# Mutating a minibinder against a Francisella tularensis alcohol dehydrogenase family protein

The target was an iron-containing alcohol dehydrogenase family protein from Francisella tularensis.

Target sequence: MNNFILYNPTRIFFGEGEISKLKTVIDKKSKVLIVYGGESFKKYGVYQQTLEALAGYSIFEFGGVAPNPDYSTCMKVVSYIKEHHIDFILAIGGASVIDAVKFISATVYFDGELWDILTKAATINQVMPFGSILTIAATGSEMNCASVISKRETGEKRVFFSDKIFPKFSILDPVITYTLPKKTIIKWCS

Starting binder sequence: SPYYTKKEAIINAGETLAQLLVKNGAYLEDDEERRKMAIEHLEIAAENAKEEKMRQLALEAVRRLQ

Co-folded model of the target and the binder:
Amino acid sequence: MNNFILYNPTRIFFGEGEISKLKTVIDKKSKVLIVYGGESFKKYGVYQQTLEALAGYSIFEFGGVAPNPDYSTCMKVVSYIKEHHIDFILAIGGASVIDAVKFISATVYFDGELWDILTKAATINQVMPFGSILTIAATGSEMNCASVISKRETGEKRVFFSDKIFPKFSILDPVITYTLPKKTIIKWCS
Amino acid sequence: SPYYTKKEAIINAGETLAQLLVKNGAYLEDDEERRKMAIEHLEIAAENAKEEKMRQLALEAVRRLQ
């Protein structure tokens, strides 16, 4: 197996109320991990609609995923996935959360030191499937920005290119975004 | 205001959609009403683009949906 992963195209659900489509694209028996950055999305209807759409599912949460995620944070998410036997990730946020989830997705099944994915061109044989709900607050420019993964113990930084790993689906409900605060748009591109 | 206006939200959604369709190889789940709404958002994004690169991206996305 080489470093290239063949992708199926991402399905886009665009329109008012499209969060309800989650139950048509996530297996009812899935253990779903909701990954997000800040808590603001919980105040403005996105979270409630997600919980309603996934009523009866096994739901887990991991918040606080920063735009430039620290390596130790990514390891905590991977450990959480393994401990709870998570089999699907739902990213809720902008490009920064999605890029972090792309790295997590690539590393969940990797048998070795996770830092080696970034430093040694390690072969990725398997990825965890994920989908996204886009809040659009994080897209002021191109969404295919590279993610910077930091190892704070050593001060090292590495770039993870995420253009090869895409969500199974993306939900974009423009009506929900009318209520999101403008604050804290974090730009990934420089 | 600390909140997006409706116009700002429409522009942001159109820009995001253009990125997904053109740069990320995504596809719109088929529905005549959804397609019409998507094209409208993309056209508004193109009209209001601050950068020529974004304008061209949005117009290409429209072309792919038509």

All structures and binding effects described here were computed, not measured in a laboratory.

## L17F

L17F modified the binder's first helix, and predicted affinity fell sharply. The leucine had rested against the target's strand residues I12 and F14, but the mutant could not be placed reliably on the target. A rigid aromatic ring may have been too bulky for that space.

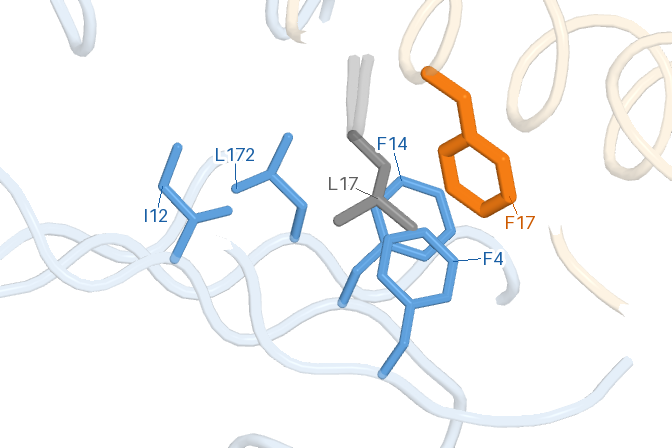
L17F near target I12, F14 and L172, with the old side chain in gray, the new one in orange and target residues in blue. These views use one predicted model apiece and draw its polar contacts as dashes; only those that persist from model to model count as bonds in the text.

## A26M

With A26M, the modelled complex seemed far more loosely bound. The alanine, in the loop between the binder's first two helices, had tucked against target T10 and I12. Methionine gave no trustworthy binding arrangement, suggesting that the loop lay too close to the target to suit a long side chain.

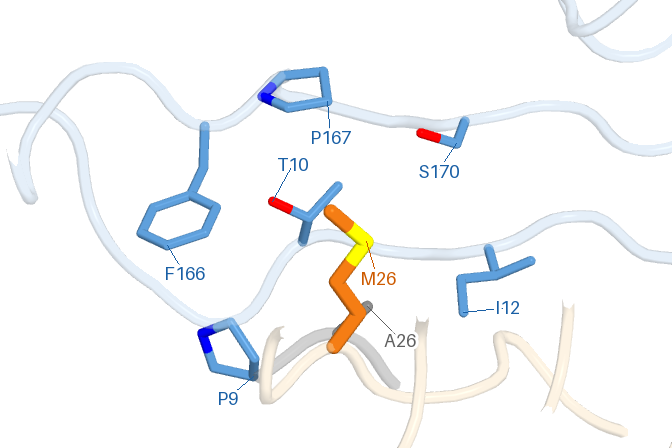
A26M with target T10, I12, F166 and P167.

## K6H

Swapping in K6H left a weaker predicted binder. Lysine and histidine both touched target Y178 from the start of the first helix, so the contacts did not explain the loss. Lysine's flexible chain may simply have lain better against the aromatic ring.

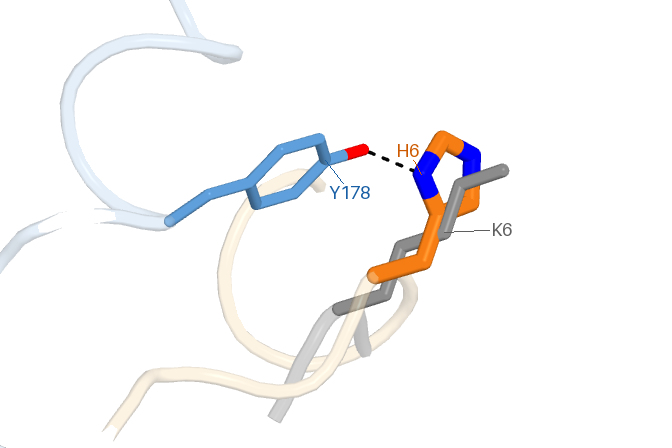
K6H beside target Y178.

## Y4P

After Y4P, predicted affinity held steady, and the mutation was not kept. The tyrosine, in the binder's N-terminal loop, had leaned on target K182 and I185, whereas proline only grazed T177 and Y178. The ring's contacts seemed dispensable in this setting.

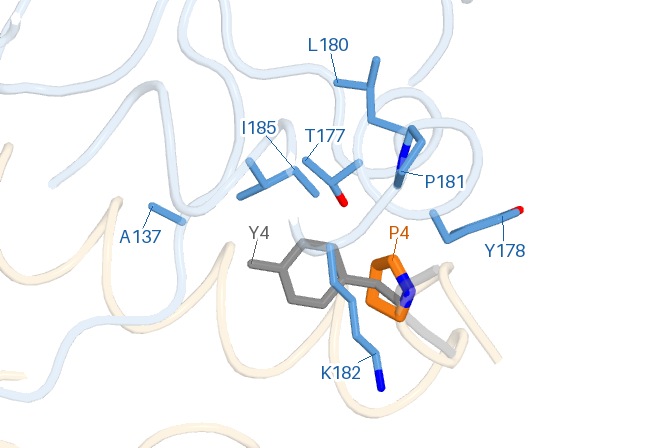
Y4P with target T177, Y178, K182 and I185.

## Y3T/R34F

With Y3T/R34F, the complex was predicted to be much looser. Binder Y3 had lain against target P181, and R34, in the second helix, had formed a salt bridge with target E18. Phenylalanine cannot make that charge pair, and threonine offers less surface than tyrosine. With no dependable model of the complex, neither mutation could be singled out.

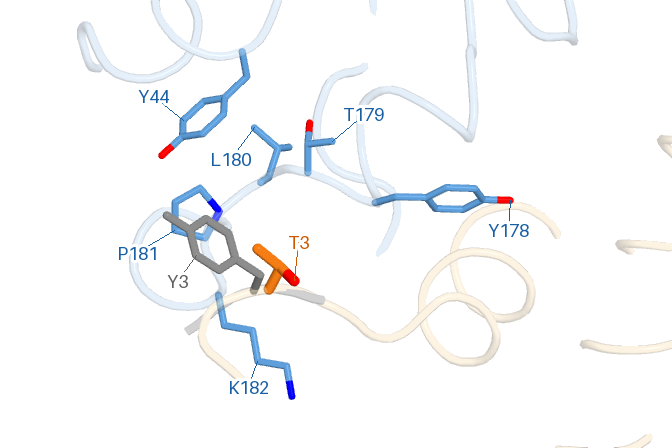
Y3T with target T179, L180 and P181.

## Y27E

Introducing Y27E made for a stronger predicted binder, and this became the best design so far. In the loop between the helices, tyrosine had touched target P9, T10 and R11. Glutamate kept the P9 contact and the backbone hydrogen bonds to target T10 and I12. A negative charge may have suited the neighbourhood of target R11, but no new salt bridge appeared, so the reason for the gain remained uncertain.

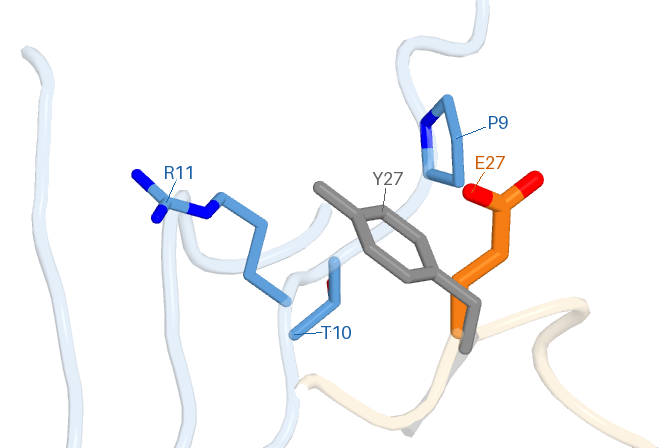
Y27E alongside target P9, T10 and R11.

## Q19R

Q19R was added to the Y27E design, and computed affinity fell. In that design, this first-helix glutamine only brushed target G140, S141 and W188, while arginine settled against M143. Gaining a contact evidently did not ensure a better prediction, and the contacts offered no clear cause for the drop.

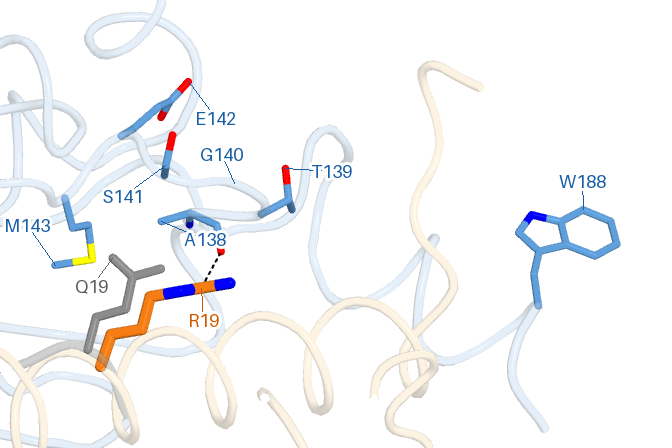
Q19R with target G140, S141, M143 and W188.

## Q19I/E27L

With Q19I/E27L, the modelled complex again seemed more loosely bound than the best design so far. Isoleucine reached target M143, as arginine had. Leucine preserved glutamate's contact with target P9 and the backbone bonds to T10 and I12. Removing the negative charge may have undone the earlier gain, but either mutation could have been responsible.

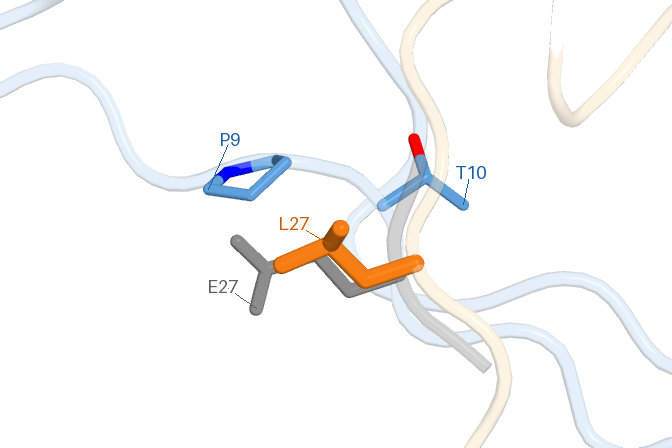
E27L next to target P9 and T10.

## E15V/T16V

Swapping in E15V/T16V left a far weaker predicted binder. In the first helix, E15 had skimmed target A138 and T139, and T16 had met I136 and L172. Both valines touched target W188, and V16 kept L172 while exchanging I136 for A137. Binder A13 also reached target F14. These hydrophobic contacts did not explain the loss, though adjacent valines, which are poor helix formers, may have strained the helix.

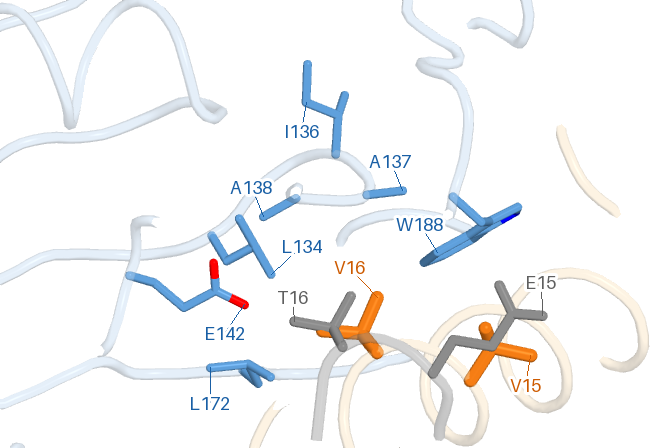
E15V/T16V with target I136, A137, L172 and W188.

## K23E

K23E reversed a charge late in the first helix, and predicted affinity dropped. Lysine had lain against target E142, whereas glutamate found no lasting partner. Repulsion between the two acidic side chains was a plausible cause.

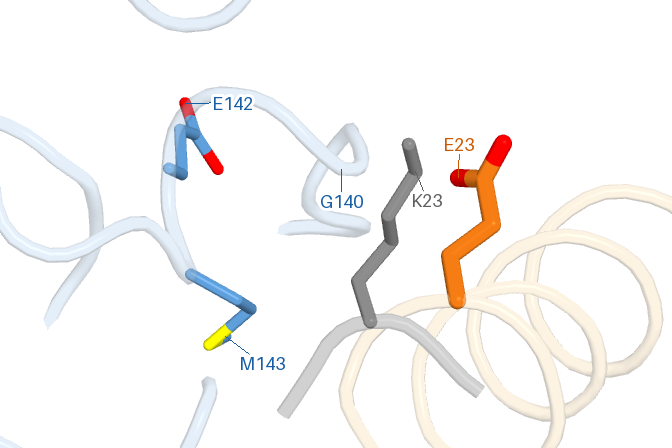
K23E near target E142 and M143.

## M37F

With M37F, the modelled complex seemed just as tightly bound, and methionine was retained. From the second helix, phenylalanine kept the contact with target F14 and extended to G15 and P174. Binder A13 gained target F14, but binder L17 and L21 both lost target I12. The gains and losses may have cancelled.

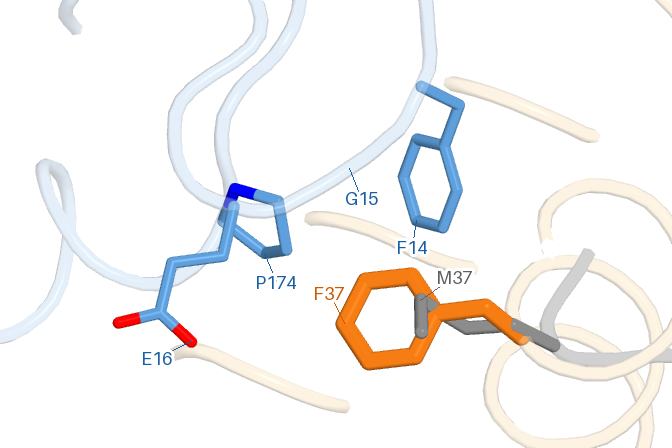
M37F with target F14, G15 and P174.

## N24S/A26M

Introducing N24S/A26M left a much weaker predicted binder, with no reliable position on the target. Binder N24, at the end of the first helix, had touched target M143 and F166, and A26 had sat against T10 and I12. A26M alone had done similar damage to the starting design, so this mutant revealed little about serine.

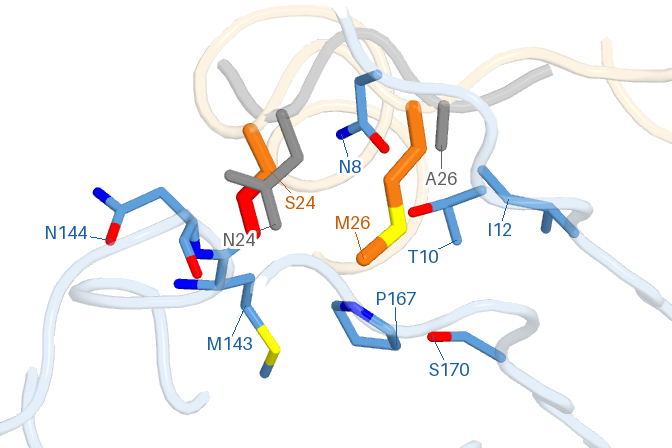
N24S/A26M with target T10, I12, M143 and P167.

## N12M/A13T

N12M/A13T changed two neighbours in the first helix, and predicted affinity rose. Asparagine had only grazed target I136 and A138, whereas methionine packed against I136. Alanine had touched target P174, and threonine added F14 and L172. Binder A9 also gained target T177 and binder L17 gained L172, although the salt bridge from binder E8 to target K182 disappeared.

Fuller coverage of this hydrophobic patch probably outweighed that loss, but the two mutations were never separated. Both were carried forward with Y27E as the best design so far.

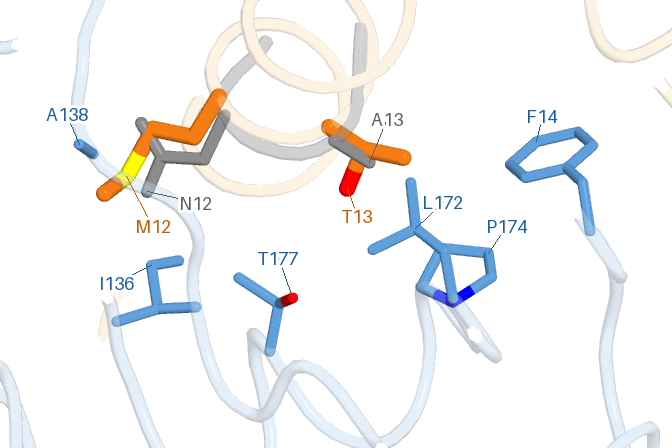
N12M/A13T with target F14, I136, L172 and P174.

## R34K

With R34K, the complex was predicted to be about as tightly bound, and arginine stayed. Lysine preserved the salt bridge to target E18, but gave up arginine's hydrogen bond to the backbone of target F14 and came close to the like-charged K21. The positive charge therefore seemed to matter more than which residue supplied it.

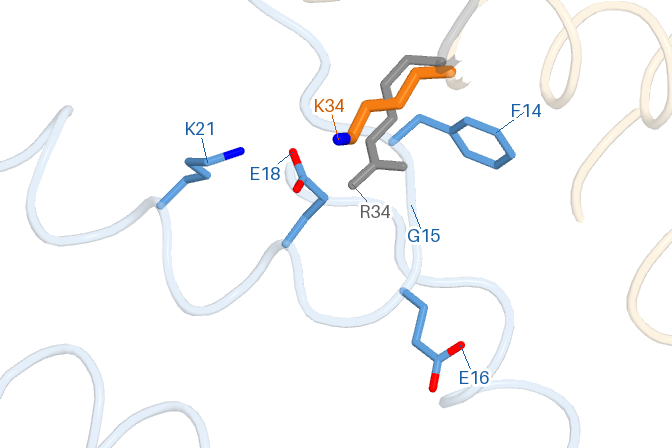
R34K with target F14, E18 and K21.

## T16V/A26M

Swapping in T16V/A26M left a far weaker predicted binder. Threonine had contacted target A137 and L172, while valine only brushed L172. Methionine kept target T10 and I12 and reached P167, but binder N24 lost target F166, perhaps because the loop was crowded. Both mutations had appeared in earlier mutants with large predicted losses, although only A26M had been tested alone.

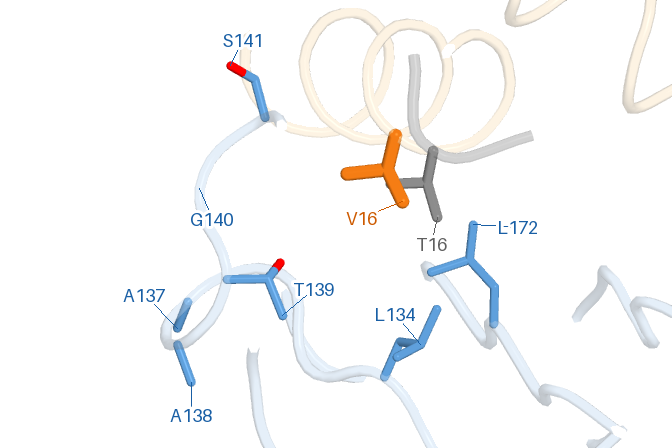
T16V with target L134, A137 and L172.

## Q19R with M12 and T13 present

This time Q19R left predicted affinity steady, and it was not adopted. Glutamine already touched target M143 in the best design so far, and arginine did the same. The contrast with the earlier loss suggested that the effect depended on the surrounding binder residues.

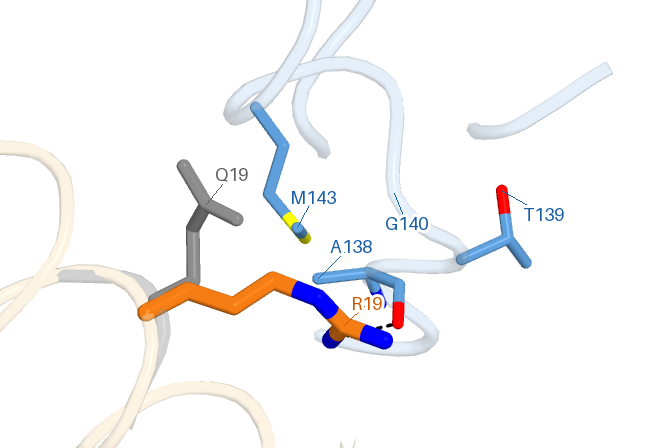
Q19R with target A138, G140 and M143.

## Y4P/Q19R

With Y4P/Q19R, the modelled complex seemed more loosely bound. Proline retained tyrosine's contacts with target K182 and I185. Arginine kept target M143 and added a hydrogen bond to the A138 backbone, but binder T13 lost target P174. A small shift of the first helix might account for this. Each mutation had been neutral alone in at least one background, yet the pair was not.

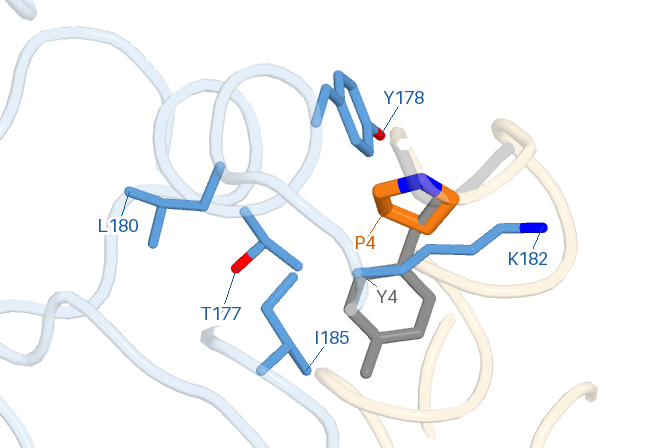
Y4P with target T177, K182 and I185.

## The best design and what the target wants

The best design overall carried N12M/A13T/Y27E. It was predicted to bind far better than the starting design, and its interface was modelled with confidence.

Final binder sequence: SPYYTKKEAIIMTGETLAQLLVKNGAELEDDEERRKMAIEHLEIAAENAKEEKMRQLALEAVRRLQ

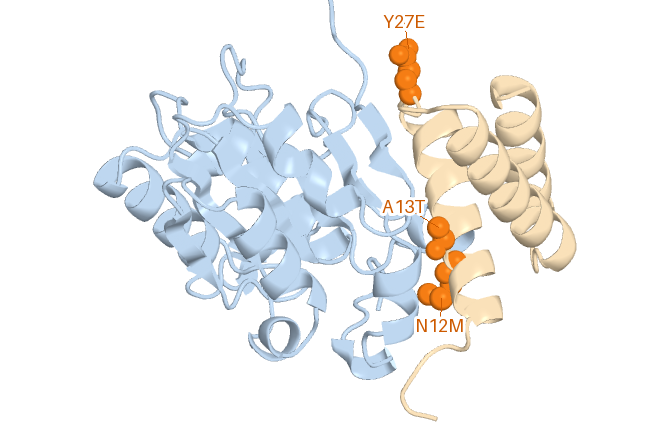
The whole final complex, with the target in pale blue, the binder in pale orange and the side chains that differ from the start as orange spheres.

The predictions favored a binder that covered the target's hydrophobic I12, F14, I136, L172 and P174. Binder M12 and T13, favored as a pair, did this together with T16 and L17. Binder L20, L21 and L28 covered target I12, while M37, A38 and H41 gathered around target F14. Position 17 preferred leucine to phenylalanine, whereas position 37 accepted either methionine or phenylalanine.

The binder's central loop was held to target T10 and I12 by backbone hydrogen bonds from positions 27 and 29. Here the predictions favored a small alanine at 26 and glutamate over tyrosine at 27. Binder E29 paired with target R11, though it was never varied. Elsewhere, the models supported arginine or lysine at 34 facing target E18, lysine at 23 near E142, and lysine over histidine at 6 against Y178.

The predictions argued against extra bulk at binder positions 17 and 26, an acid at 23, and the valine pair at 15 and 16. Changes at 4 and 19 brought no predicted gain. Added contacts were a poor guide by themselves, particularly when they came at the expense of existing ones.